The target is a DUF4397 domain-containing protein from Kordia sp. SMS9, possibly just one domain of it: MKHGMKNSYYLFLLFFCFSCSDDDTSNVLQIRVINASEFDYKNIVVNTSGGEQNYGDLDAGQTSVYKTFDFAYRFAYVELQIDDDIFIFQPIDYIEENLITSGNYSYEISANDSNDQFSRLNINLRND

The starting binder is a 112-residue nanobody (VHH): EVQLVESGGGLVQAGGSLRLSCVASGIIVSKNIMAWYRQPPGNERDWVATIIKDRTTYADSVKGRFTVSRDNAKNTLYLQMNSLEPEDTATYYCWDAQTRIWGQGTLVTVSS

Residues are numbered sequentially along each chain, not by an antibody scheme. All structures and binding effects here are computed, and none is measured.

The nanobody sits against target strands and loops. Its I33, A35, T50, W95 and A97 surround target F118, while its Y37, W47, T50 and T57 meet target D116 or Q117. CDR2 also reaches target E79, I86 and I88, and CDR3 reaches Q90 and I92. Each mutant edits the nanobody and is compared with the incumbent, the best design so far.

## Mutant 1: K31I and Q98N

K31 in CDR1 has no steady target contact, and Q98 in CDR3 rests on target Q90. Are K31I and Q98N together expected to enhance or reduce affinity?

Prediction: Expected to reduce it greatly. The complex cannot be modelled with confidence, and this pairing cannot separate the lost charge from the shortened amide.

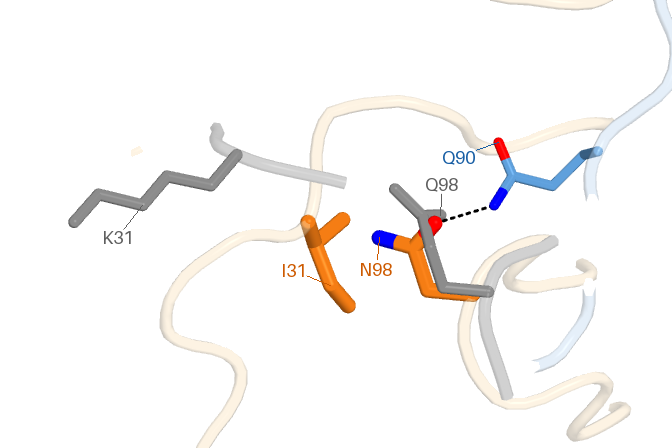
K31I and Q98N with target Q90, showing old side chains in gray, new ones in orange and target residues in blue. Each close-up shows one of several predicted models, with close polar atoms joined by dashes; the text counts only contacts that most of the models share.

## Mutant 2: T50N and I52T

In CDR2, T50 hydrogen-bonds to target Q117 and touches F118, while I52 lies against target I88. Do T50N and I52T raise, lower or preserve binding?

Prediction: They lower it sharply, leaving no reliable pose. Both edits add polarity beside hydrophobic target residues, which may be the cost.

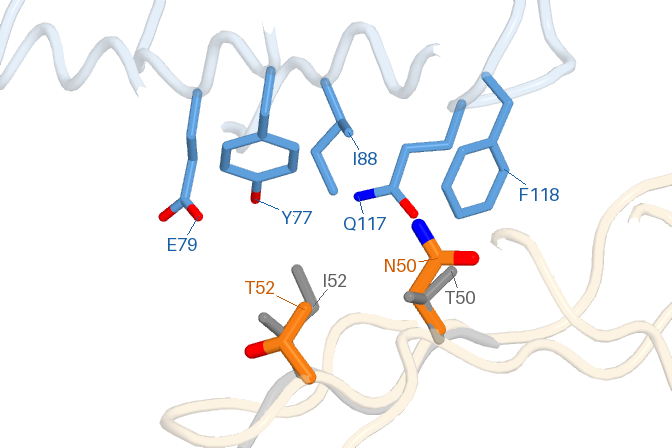
T50N and I52T overlaid on the earlier pose, with target I88, Q117 and F118.

## Mutant 3: Q98N

Q98 touches target Q90. What's the verdict on Q98N alone?

Prediction: Indifferent, with no real change. The shorter amide still reaches Q90. Binder I33 gains contact with Q90 and I52 with target Y77, while T57 leaves target I86. This casts suspicion on K31I in the first mutant.

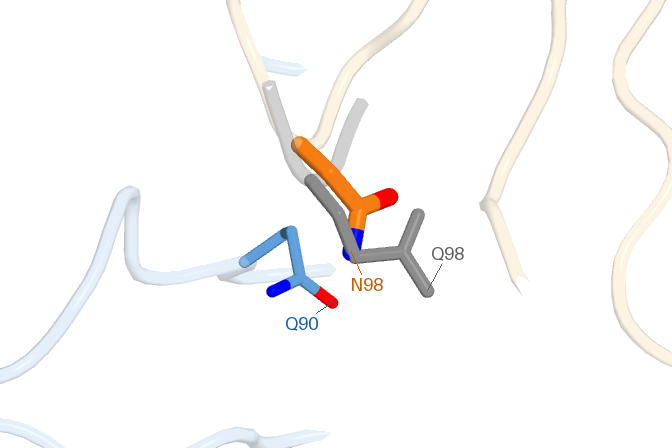
Q98N beside target Q90.

## Mutant 4: A97Y

A97 in CDR3 sits against target F118. What happens when the binder carries A97Y?

Prediction: Binding probably deteriorates badly. No convincing complex emerges, perhaps because a tyrosine ring cannot fit where a methyl group meets F118.

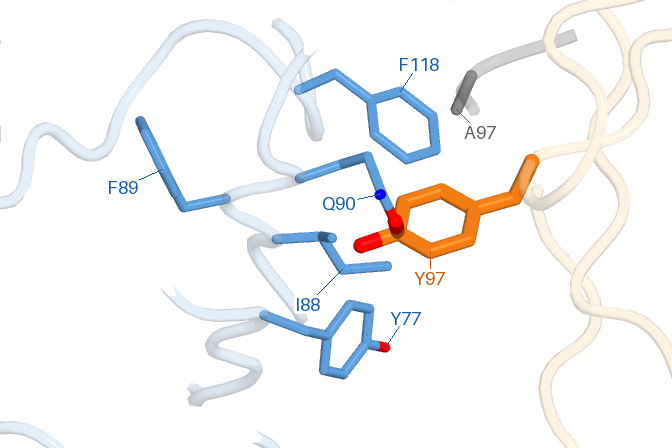
A97Y with target Y77, I88, Q90 and F118.

## Mutant 5: I33E and R100V

I33 in CDR1 contacts target Y77 and F118. R100 in CDR3 hydrogen-bonds to the backbone of target Q90 and leans on I92. Any penalty from I33E with R100V?

Prediction: Yes, a large one, and the pose becomes uncertain. Burying a carboxylate between aromatic rings is a plausible cause, though R100V may contribute.

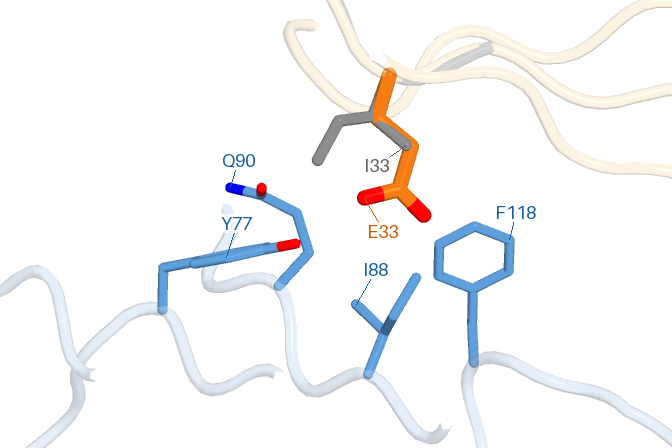
I33E overlaid on the earlier pose, with target Y77 and F118.

## Mutant 6: R55Y

R55 in CDR2 forms a salt bridge with target E79. How is binding affected by R55Y?

Prediction: It isn't, really. Y55 lies on target I86, which T57 releases, and binder W47 gains target D116 and F118. The new packing may offset the lost salt bridge.

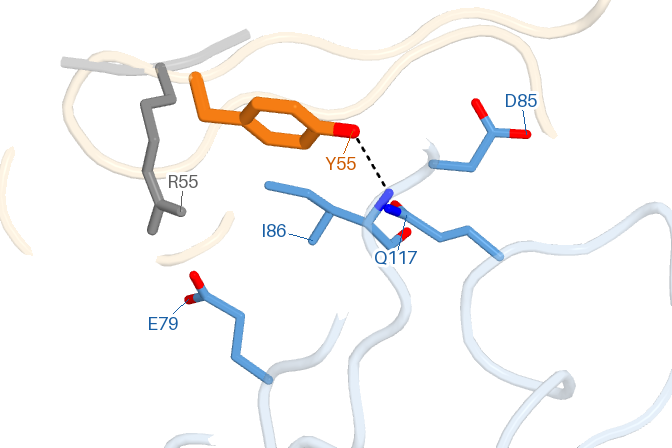
R55Y with target E79, D85 and I86.

## Mutant 7: T50V and I52M

T50 meets target Q117 and F118, and I52 meets target I88. Are T50V and I52M expected to enhance or reduce affinity?

Prediction: Expected to reduce it severely, with no dependable binding geometry. Valine lacks the hydroxyl that can bond to Q117. Both poor CDR2 pairs replace T50, but neither isolates it.

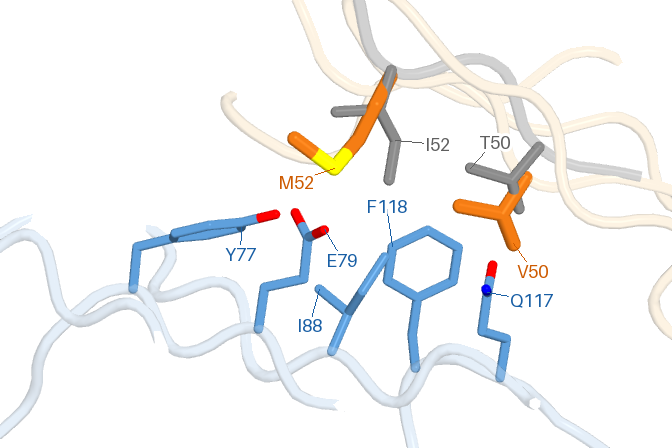
T50V and I52M overlaid on the earlier pose, with target I88, Q117 and F118.

## Mutant 8: I33F

I33 nestles against target Y77 and F118. Does I33F raise, lower or preserve binding?

Prediction: It lowers it steeply, and the binder cannot be placed with confidence. Phenylalanine is still hydrophobic, so size or shape is the likely problem.

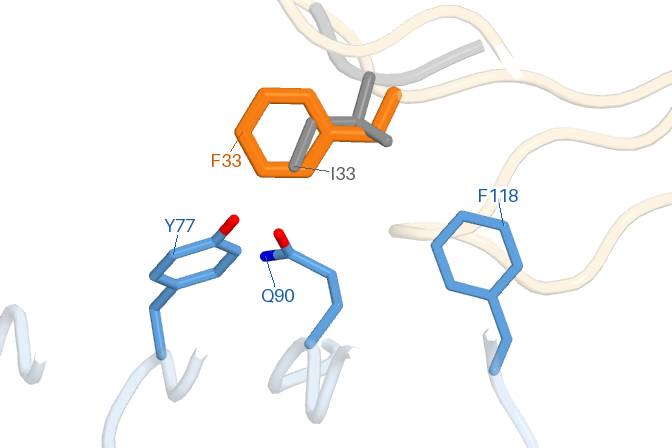
I33F with target Y77, Q90 and F118.

## Mutant 9: W95F

W95, at the start of CDR3, presses on target F118. What's the verdict on W95F?

Prediction: Indifferent. F95 keeps that contact and binder Y37 joins it, while T50 loses F118 and its hydrogen bond to target Q117. A smaller ring seems sufficient, and that bond is apparently not always needed.

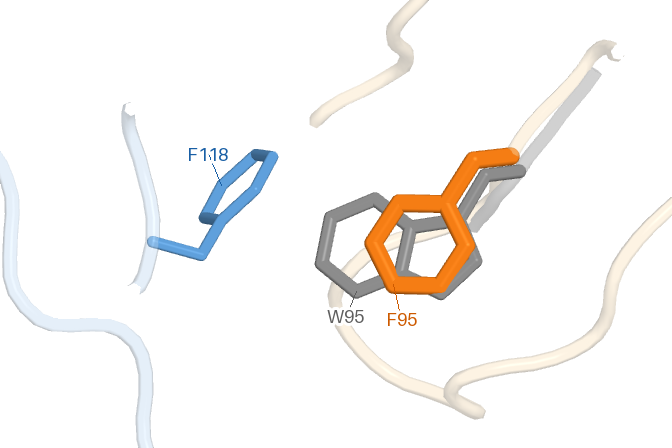
W95F beside target F118.

## Mutant 10: A35Q

A35, at the end of CDR1, touches target F118. What happens with A35Q?

Prediction: Binding probably deteriorates a great deal. The model finds no trustworthy pose, suggesting that a long polar side chain is unwelcome so close to the ring.

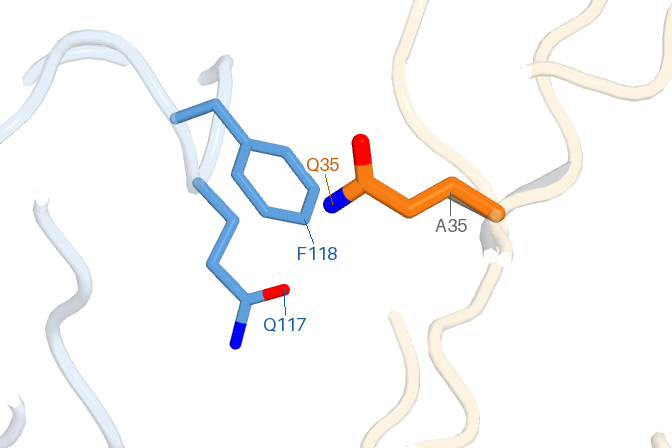
A35Q overlaid on the earlier pose, with target Q117 and F118.

## Mutant 11: I33V and R55T

I33 contacts target Y77 and F118, and R55 pairs with target E79. Any penalty from I33V with R55T?

Prediction: None, and no bonus either. V33 keeps F118 but loses Y77, T55 rests on target I86, and binder W47 gains F118. A smaller branched hydrophobe seems acceptable at 33, and the salt bridge again looks replaceable.

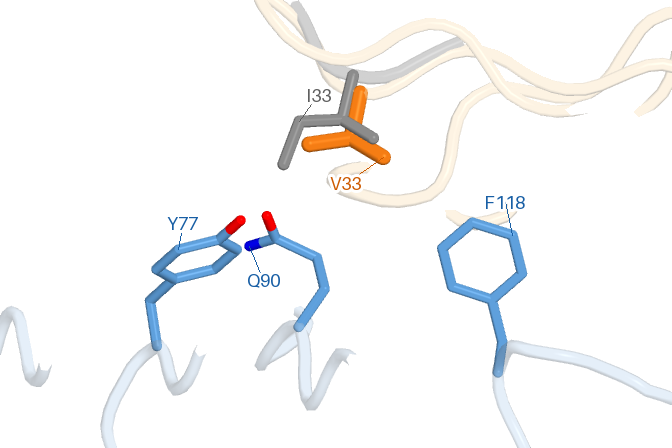
I33V with target Y77, Q90 and F118.

## Mutant 12: W95Y and R100K

W95 lies on target F118, while R100 bonds to the target Q90 backbone and touches I92. How is binding affected by W95Y with R100K?

Prediction: Hardly at all. Y95 holds F118, which binder Y37 gains and T50 loses. K100 keeps I92 without the backbone bond. Preserving an aromatic ring and a long cationic chain appears to be enough.

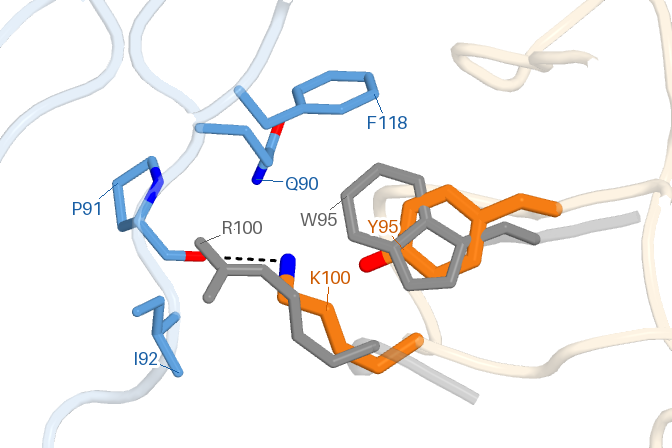
W95Y and R100K with target Q90, I92 and F118.

## Mutant 13: A35S

A35 points its methyl group at target F118. Is A35S expected to enhance or reduce affinity?

Prediction: Expected to reduce it greatly, with the pose left unresolved. Serine is barely larger, so this result and A35Q together suggest that the spot rejects polarity.

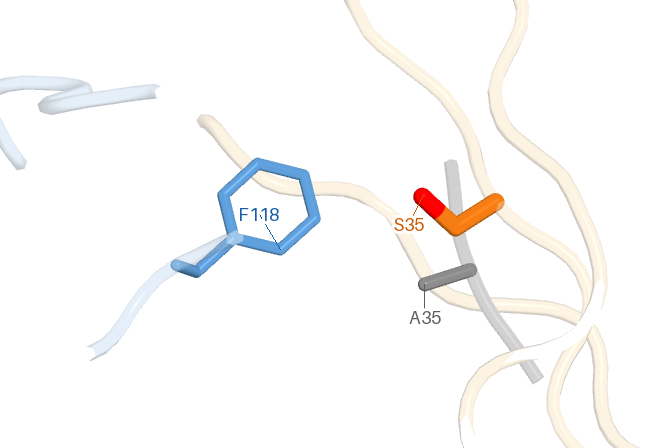
A35S beside target F118.

## Mutant 14: I52W

I52 lies against target I88. Does I52W raise, lower or preserve binding?

Prediction: It raises it by a wide margin, and this mutant becomes the incumbent. W52 covers target I86 and I88 and hydrogen-bonds to E79, while binder W47 gains target D116 and F118. The indole probably suits this strand surface by offering a broad nonpolar face with a hydrogen-bond donor at its edge.

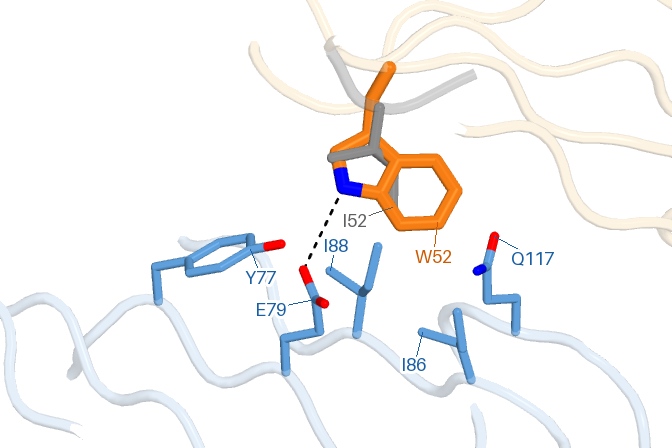
I52W with target E79, I86 and I88.

## Mutant 15: I28T and Q98N

The incumbent now carries W52. Its I28 in CDR1 has no steady target contact, and Q98 touches target Q90. What's the verdict on I28T with Q98N?

Prediction: Unfavorable, with far weaker binding and no credible pose. Q98N was neutral in the starting design, so I28T is the suspect. It might disturb the shape of CDR1, but contacts offer no explanation.

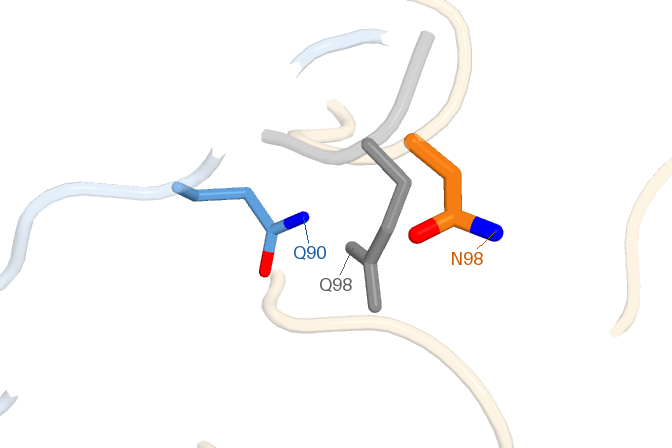
Q98N overlaid on the earlier pose, with target Q90.

## Mutant 16: K31I

K31 makes no lasting contact with the target. What happens when the incumbent carries K31I alone?

Prediction: Binding probably deteriorates drastically, and the pose is again in doubt. Contacts do not explain this. A hydrophobe in place of a charge may alter the loop or weaken longer-range attraction to the acidic target.

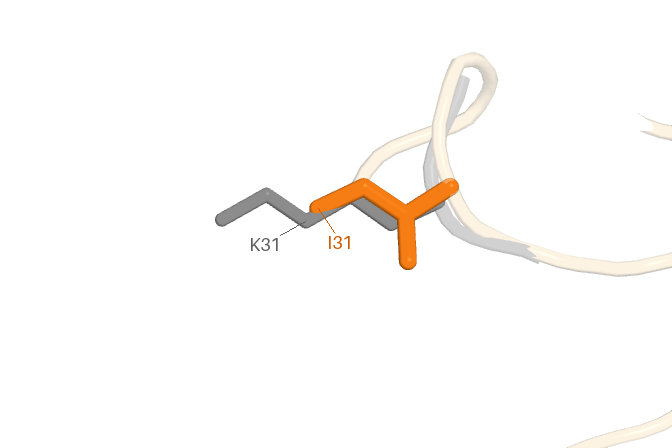
K31I overlaid on the earlier pose, with no target residue close enough to draw.

## Mutant 17: R100G

R100 bonds to the backbone of target Q90 and rests on I92. Any penalty from R100G?

Prediction: Yes, a clear one. G100 only grazes I92, and the backbone bond is gone. Binder T50 stops packing against target Q117, although a like-charge approach between binder D60 and target D85 also disappears. The arginine's lost contacts may matter while the rest of CDR3 is unchanged.

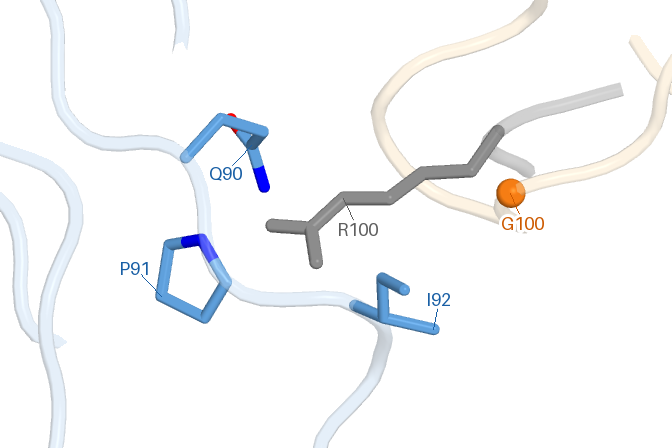
R100G with target Q90, P91 and I92.

## Mutant 18: Q98N and R100G

Q98 touches target Q90, and R100 engages that residue's backbone along with I92. How is binding affected by Q98N with R100G?

Prediction: Positively, and plainly so, making this the new incumbent. N98 stays on Q90, G100 merely brushes I92, and T50 again loses its packing against target Q117. The contacts do not account for the gain. Q98N was neutral in the starting design and R100G alone was harmful, so the two may act jointly, perhaps by reshaping CDR3.

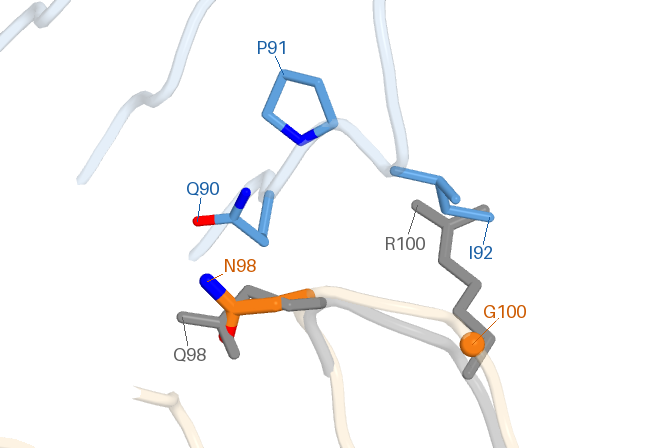
Q98N and R100G with target Q90, P91 and I92.

## The resulting design

The best design carries I52W, Q98N and R100G, and is predicted to bind far better than the start: EVQLVESGGGLVQAGGSLRLSCVASGIIVSKNIMAWYRQPPGNERDWVATIWKDRTTYADSVKGRFTVSRDNAKNTLYLQMNSLEPEDTATYYCWDANTGIWGQGTLVTVSS

Its interface is modelled with confidence. W52 still covers target I86 and I88, although its hydrogen bond to E79 does not appear in this model, where R55 holds E79 by a salt bridge.

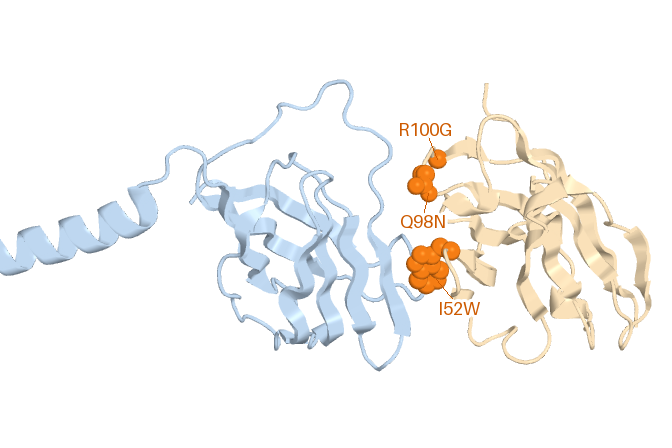
The final complex, with the target pale blue, the binder pale orange and the changed side chains as orange spheres.

## What this target wants

The predictions favor a snug, largely nonpolar cradle for target F118. On the binder, that means isoleucine or valine at 33, alanine at 35 and 97, and an aromatic ring at 95. They disfavor phenylalanine at 33, polar residues at 35 and tyrosine at 97, and probably an acid at 33.

Beside this cradle, the final model has binder Y37 hydrogen-bonding to target D116, T50 and T57 bonding to Q117, and W47 spanning D116 to F118. Threonine is the cautious choice at 50, though it was never changed alone.

The largest predicted gain comes from tryptophan at binder position 52, over target I86 and I88. Position 55 tolerates arginine, tyrosine or threonine in the starting context. Near target Q90, the predictions favor binder N98 and G100 as a pair, but not G100 alone. They also favor keeping binder K31 and probably I28, even though neither steadily touches the target.